# A helical minibinder against a Nitrospira DUF4258 protein

The starting design is a 69-residue minibinder that lays two helices across the strands and loops of its target, a DUF4258 domain-containing protein from an unclassified Nitrospira.

Target sequence: MATSPIENIIYASPEKLREIYKKSQYPKLIREGKLTREILKDNELDAERLNETDFPSGTRTQTIIYYDFSNAELYVKVHQYVLPNGNIAGSGKPDPKVIVHNGIRYCFASPGSDLLQQT

Starting binder: QTAKDRIAKYIQRKIKKVFKEAEEKKKEVRKKKKGKEAEREAEKIQHAANREIGALFREMKRLSDLVDQ

Computed backbone of the complex, before any changes:
């Protein structure tokens, strides 16, 4: 069965997703508390993961969705590492993994993934 | 209103389930396979999950439209 055009998935690199996120209204809507926030994952990193990174003990990995039930065109899923001091690691900003923008669902794909050939 | 709140909770539960199942499947693949093969399989699982979540948002809109009738 054919899907509507607004449900097409485009896979995008991390850099493309960050650019879309930054230019979108999502940072402002999230900052203003205008989107429903749901934590899908929130775990302290185990020793194996700490050994693979430079993160301090007590760092948490989080996956969070933000959406508006009244407007299905507003959806973003982000991932972040939260340091023991409460700050977001790295750039200090969440990493978008899924963004709905102008009716298109942009989804993360690893650099070099065959999924990026669809752009 | 209460009907839209019930739809939201229903959709949220299904999204969480899709997410959890996909994460579990990816974890199992990475335990059994290595390198490129493991990552290719994990991407297929994630692609299926992305499609399911897209369908859930379509269902949310459909149910919301029915309430507005």

The binder's first helix runs from the target's Phe69 past Tyr67 and Glu38 to Leu40. The second stretches from the target's Ser113 past Tyr11 back to Phe69, with binder Phe57 resting on target Tyr67 and Tyr75.

All structures here are computed, as is every verdict on whether a mutation strengthens, weakens or maintains binding. Each trial mutates the current lead, initially the starting design.

## The first helix and the Phe69 loop

Trial 1 puts isoleucine in place of Phe19, which lies against target Leu40, Lys41 and Thr63, and valine in place of Met60, which touches target Phe69. The modelled interface deteriorates, and no reliable pose emerges. Both smaller, branched side chains may cover less surface, but their effects cannot be separated.

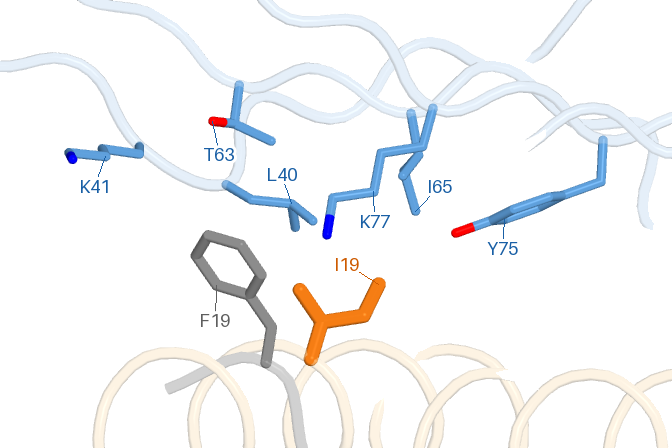
Isoleucine in place of Phe19 near target Leu40, Lys41 and Thr63, with the old side chain gray, the new one orange and target residues blue. Each close-up shows one of several predicted models, with close polar atoms joined by dashes; the description keeps to bonds found in a majority of the models.

Trial 2 has tyrosine in place of Lys16, the salt-bridge partner of target Glu38, and leucine in place of Met60, beside target Phe69. The calculation disfavors the pair and cannot place the binder with confidence. Losing lysine's charge is one possible cause.

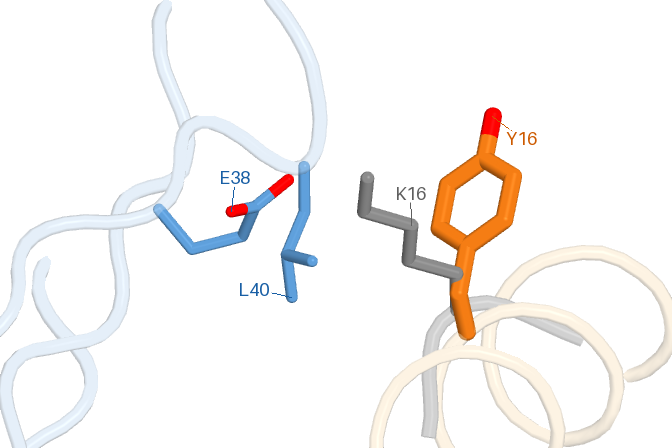
Tyrosine in place of Lys16, overlaid on the lead's pose near target Glu38 and Leu40.

## The middle of the second helix

Trial 3 tries arginine in place of Asn50, which hydrogen-bonds to target Tyr11 and touches Cys107, and proline in place of Ala55, which has no lasting target contact. A predicted loss follows, with the pose uncertain. Arginine may be too bulky, or proline may disrupt the helix.

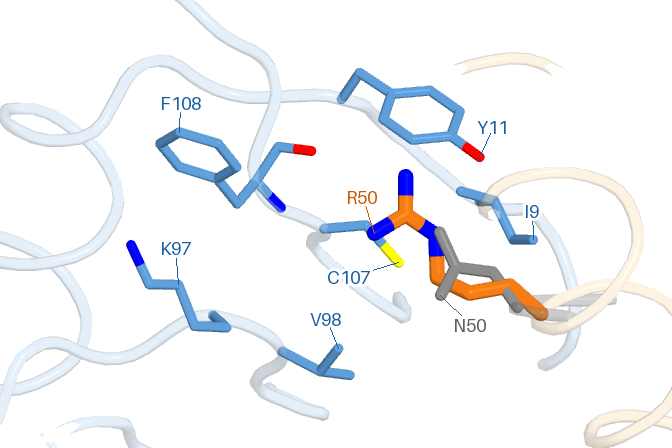
Arginine in place of Asn50, overlaid on the lead's pose near target Tyr11, Val98 and Cys107.

Trial 4 places lysine where Gly54 grazes target Arg105. This is expected to hurt, and no dependable pose is found. A long, positive side chain probably crowds or repels the arginine.

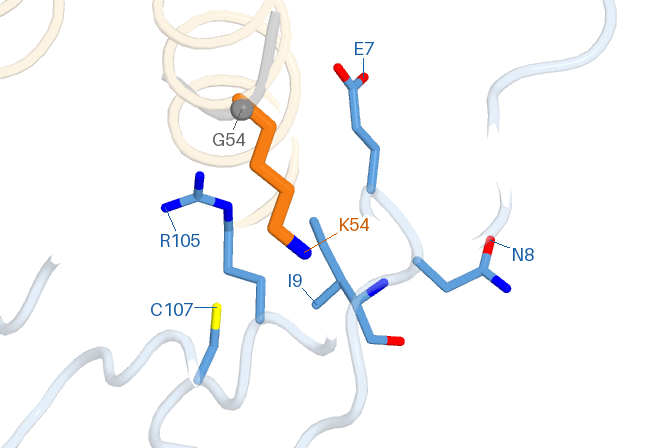
Lysine in place of Gly54, overlaid on the lead's pose near target Glu7, Ile9 and Arg105.

Trial 5 uses aspartate in place of Asn50, the neighbor of target Tyr11 and Cys107. The modelled interaction gets much stronger, and this becomes the current lead. Asp50 forms a salt bridge with target Lys77 and touches Val98, so adding charge without bulk likely explains the gain.

Other contacts shift too. Binder Glu23 pairs with target Lys41, Glu43 leaves target Ser113 and Leu115 for Ser110, and His47 moves its hydrogen bond from target Tyr11 to the Phe108 backbone.

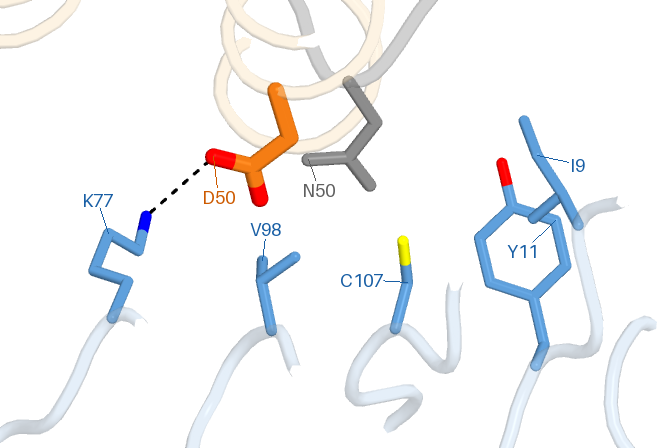
Aspartate in place of Asn50, with target Tyr11, Lys77, Val98 and Cys107.

## Both ends of the interface and the Arg105 strand

Trial 6 puts arginine in place of Ala8, which touches target Phe69. Predicted binding is essentially unchanged, so the lead stays. Arg8 keeps that contact, suggesting room for a long side chain, and binder Gln12 gains a hydrogen bond to target Glu38.

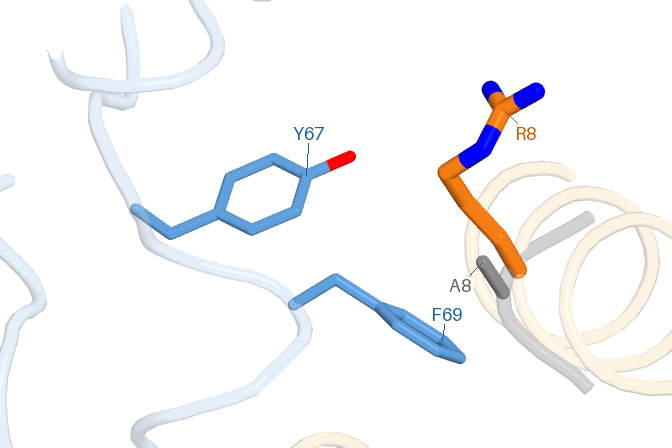
Arginine in place of Ala8, beside target Tyr67 and Phe69.

Trial 7 combines lysine in place of Glu23, the partner of target Lys41, with phenylalanine in place of Glu43, which hydrogen-bonds to target Ser110. The predicted loss is large, and the binder has no convincing placement. Like charges at Lys41 or lost hydrogen bonds at Ser110 could each be responsible.

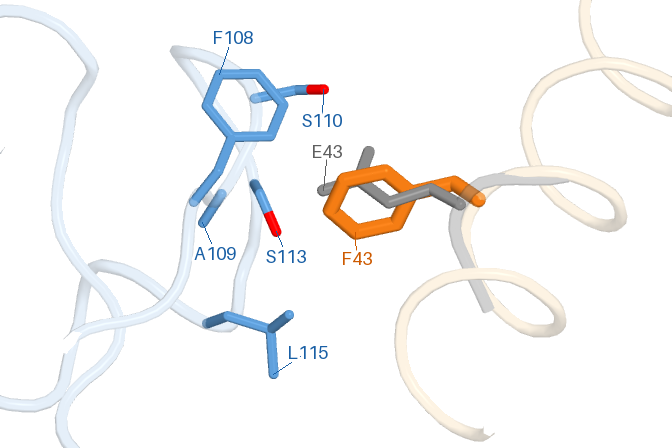
Phenylalanine in place of Glu43, near target Ala109, Ser110 and Ser113.

Trial 8 brings aspartate in place of Arg51, which rests on target Ile9, and alanine in place of Gly54, which brushes target Glu7 and Arg105. The modelled interface improves greatly, and both mutations join Asp50 in the current lead. Asp51 forms a salt bridge with target Arg105, Ala54 nestles against that same residue, and binder Phe57 reaches target Ala72. Charge pairing, closer packing and a steadier helix may all contribute, though neither mutation is tested alone.

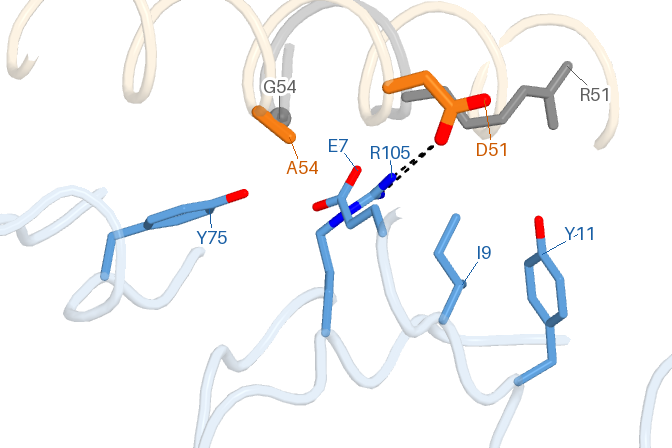
Aspartate in place of Arg51 and alanine in place of Gly54, with target Glu7, Ile9 and Arg105.

## The Phe69 and Ser110 loops

Trial 9 has tyrosine in place of Lys4, next to target Phe69, and glycine in place of Ala38, which makes no sustained target contact. The calculation disfavors this variant. Tyr4 still meets Phe69, and binder Ile15 gains target Leu40 and Ile65, while Phe57 loses target Ile65 and Ala72. Glycine may loosen the helix, but the cause is unresolved.

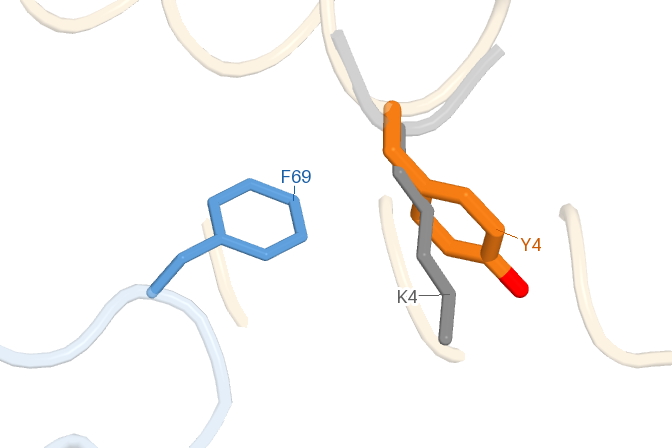
Tyrosine in place of Lys4, beside target Phe69.

Trial 10 tests leucine in place of Ile7, another neighbor of target Phe69. The modelled interaction gets weaker. Leu7 retains the contact, while binder Phe57 again loses target Ile65 and Ala72. The contacts offer no clear explanation.

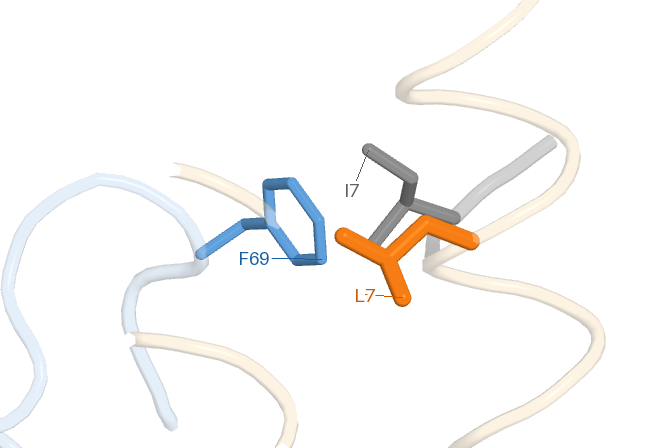
Leucine in place of Ile7, beside target Phe69.

Trial 11 puts arginine in place of Glu43, which touches target Ala109 and hydrogen-bonds to the backbone and side chain of Ser110. This is expected to hurt badly, and no trustworthy pose results. The loop probably needs a hydrogen-bond acceptor, whereas arginine's side chain is a donor.

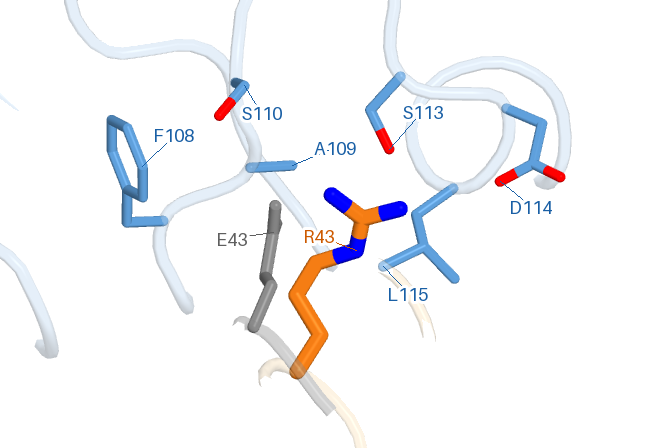
Arginine in place of Glu43, near target Ala109, Ser110 and Asp114.

Trial 12 sets glutamate in place of Ala8, beside target Phe69. The calculation finds little difference, and the lead is kept. Glu8 touches Phe69 and hydrogen-bonds to target Tyr67, so this position seems to tolerate either charge. Binder Phe57 loses target Ile65 and Ala72 here too, so that shift alone is a poor explanation for losses elsewhere.

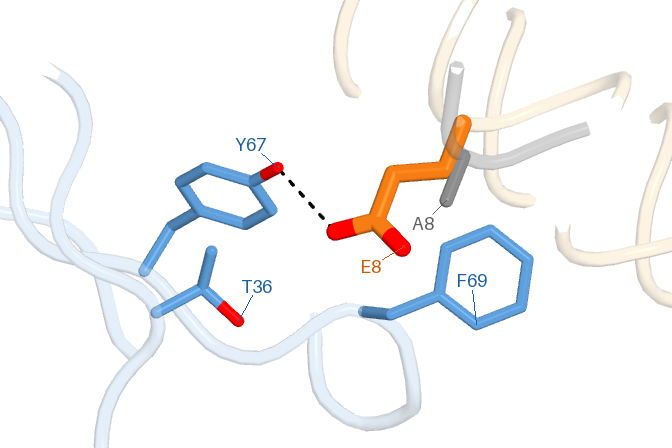
Glutamate in place of Ala8, with target Thr36, Tyr67 and Phe69.

## Around Glu7 and Tyr67

Trial 13 tries glutamate in place of Arg58, which forms a salt bridge with target Glu7. The result is a predicted loss. Binder Glu58 and Ala54 now touch target Ile6, which apparently cannot make up for the broken charge pair.

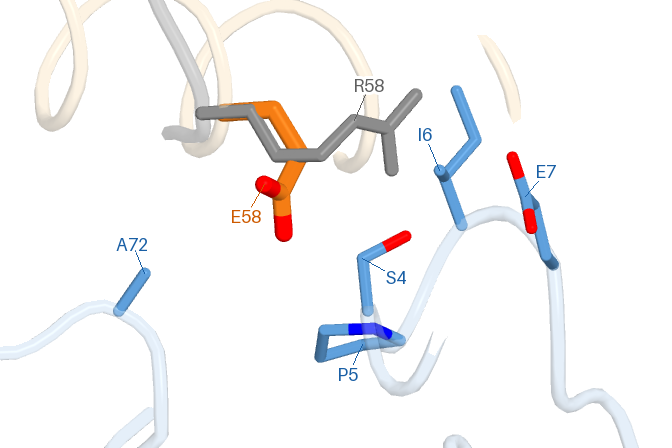
Glutamate in place of Arg58, near target Ile6 and Glu7.

Trial 14 pairs glutamate in place of Gln12, which hydrogen-bonds to target Tyr67, with arginine in place of Met60, which lies on target Tyr67 and Phe69. The modelled interface deteriorates sharply. Arg60 keeps Phe69 and bonds to the backbone of target Asp68, while Glu12 sits near the like charge of target Glu38. Repulsion is plausible, although either mutation could be responsible.

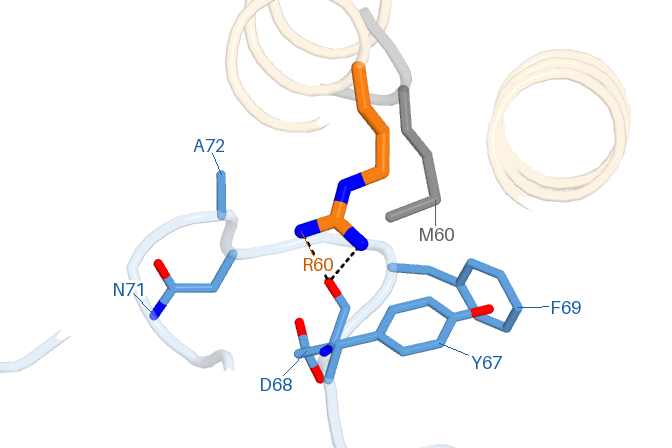
Arginine in place of Met60, with target Tyr67, Asp68 and Phe69.

## The Lys41 patch and the loops

Trial 15 uses leucine in place of Phe19, which covers target Leu40, Lys41 and Thr63. The calculation strongly disfavors it and leaves the pose unsettled. Together with the isoleucine variant, this suggests the patch needs a broad ring as well as hydrophobicity.

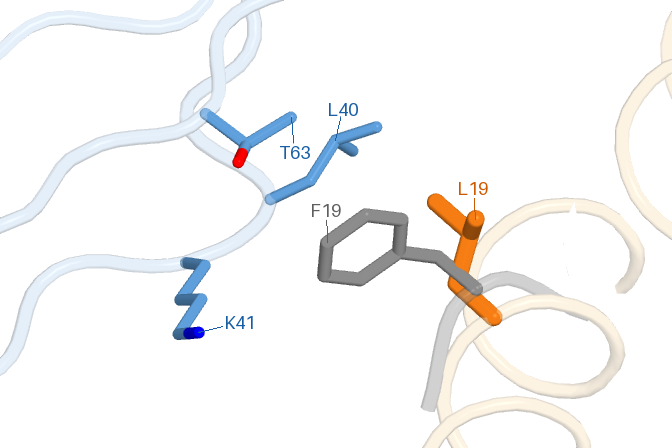
Leucine in place of Phe19, near target Leu40, Lys41 and Thr63.

Trial 16 has aspartate in place of Glu23, the partner of target Lys41. The modelled interaction gets weaker. The salt bridge survives, though the shorter side chain may make it with poorer geometry.

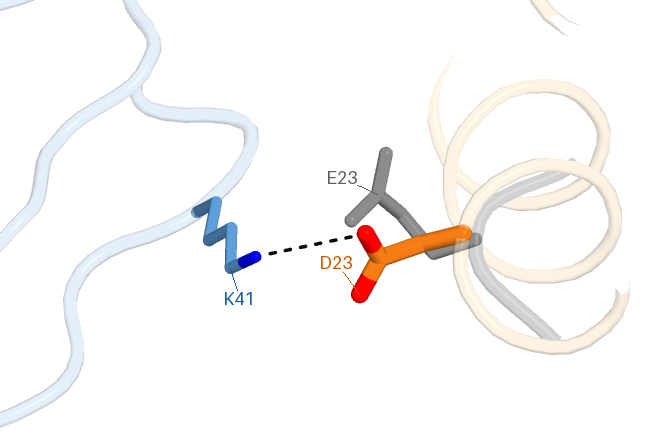
Aspartate in place of Glu23, beside target Lys41.

Trial 17 puts tyrosine in place of the same Glu23, opposite target Lys41. A large predicted loss follows. The binder adopts a different pose, with Tyr23 against target Phe69, which suggests that the salt bridge helps set its position.

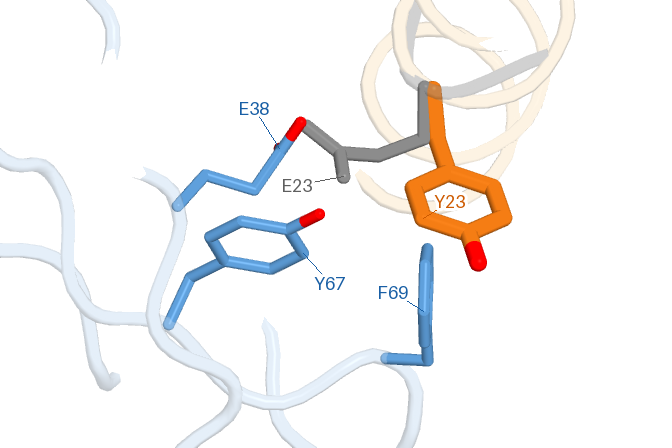
Tyrosine in place of Glu23, with the two binders overlaid and target Glu38, Tyr67 and Phe69 drawn.

Trial 18 tests threonine in place of Ser64, which touches target Phe69. The mutation is expected to hurt. Thr64 keeps that contact and binder Phe57 loses target Ile65 and Ala72, leaving the reason unclear.

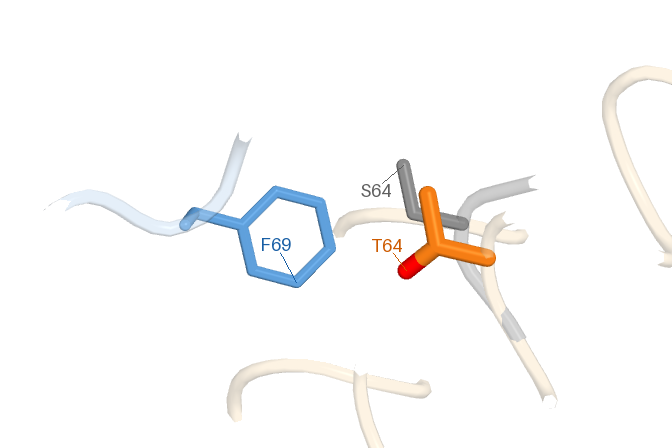
Threonine in place of Ser64, beside target Phe69.

Trial 19 introduces proline in place of Glu43, which engages target Ala109 and Ser110. The modelled interface deteriorates severely. Pro43 only skims target Leu115, and binder Asp50 loses target Val98. Like phenylalanine and arginine, proline lacks the carboxylate that probably secures this loop, and it may also distort the helix.

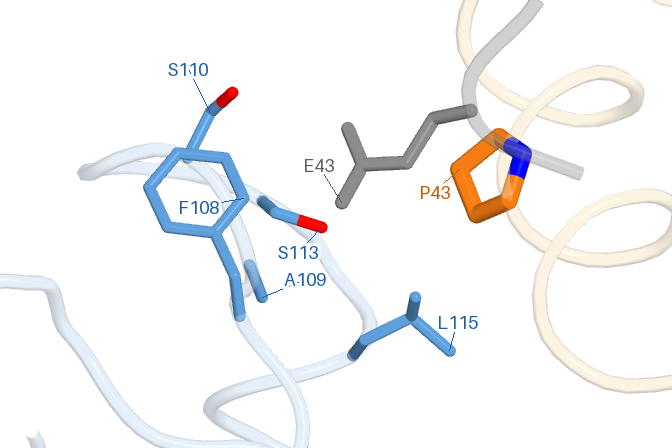
Proline in place of Glu43, near target Ala109, Ser110 and Leu115.

## What this target wants

The best design comes from trial 8 and carries Asp50, Asp51 and Ala54. Its interface is confidently modelled, and it is predicted to bind far better than the start.

Final binder: QTAKDRIAKYIQRKIKKVFKEAEEKKKEVRKKKKGKEAEREAEKIQHAADDEIAALFREMKRLSDLVDQ

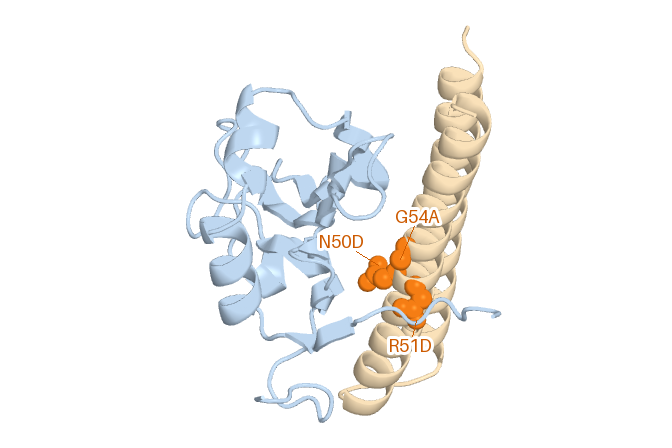
The final complex, with the target pale blue, the binder pale orange and side chains that differ from the start as orange spheres.

The predictions favor aspartate at binder position 50, facing target Lys77, and the combination of Asp51 and a small Ala54 at target Arg105. They favor keeping binder Glu23 for target Lys41, Glu43 for the target's Ser110 loop and Arg58 for target Glu7. Binder Phe19 appears to need its ring for the target's Leu40 patch. Binder Phe57 and His47 also carry contacts but are never varied, and Gln12, Lys16 and Met60 are changed only in disfavored pairs.

Around target Phe69, binder position 8 tolerates either charge, while Ile7 and Ser64 are best kept. The calculations argue against reversing paired charges, shortening Glu23, shrinking Phe19, replacing the carboxylate at 43 or putting a long, positive side chain at 54.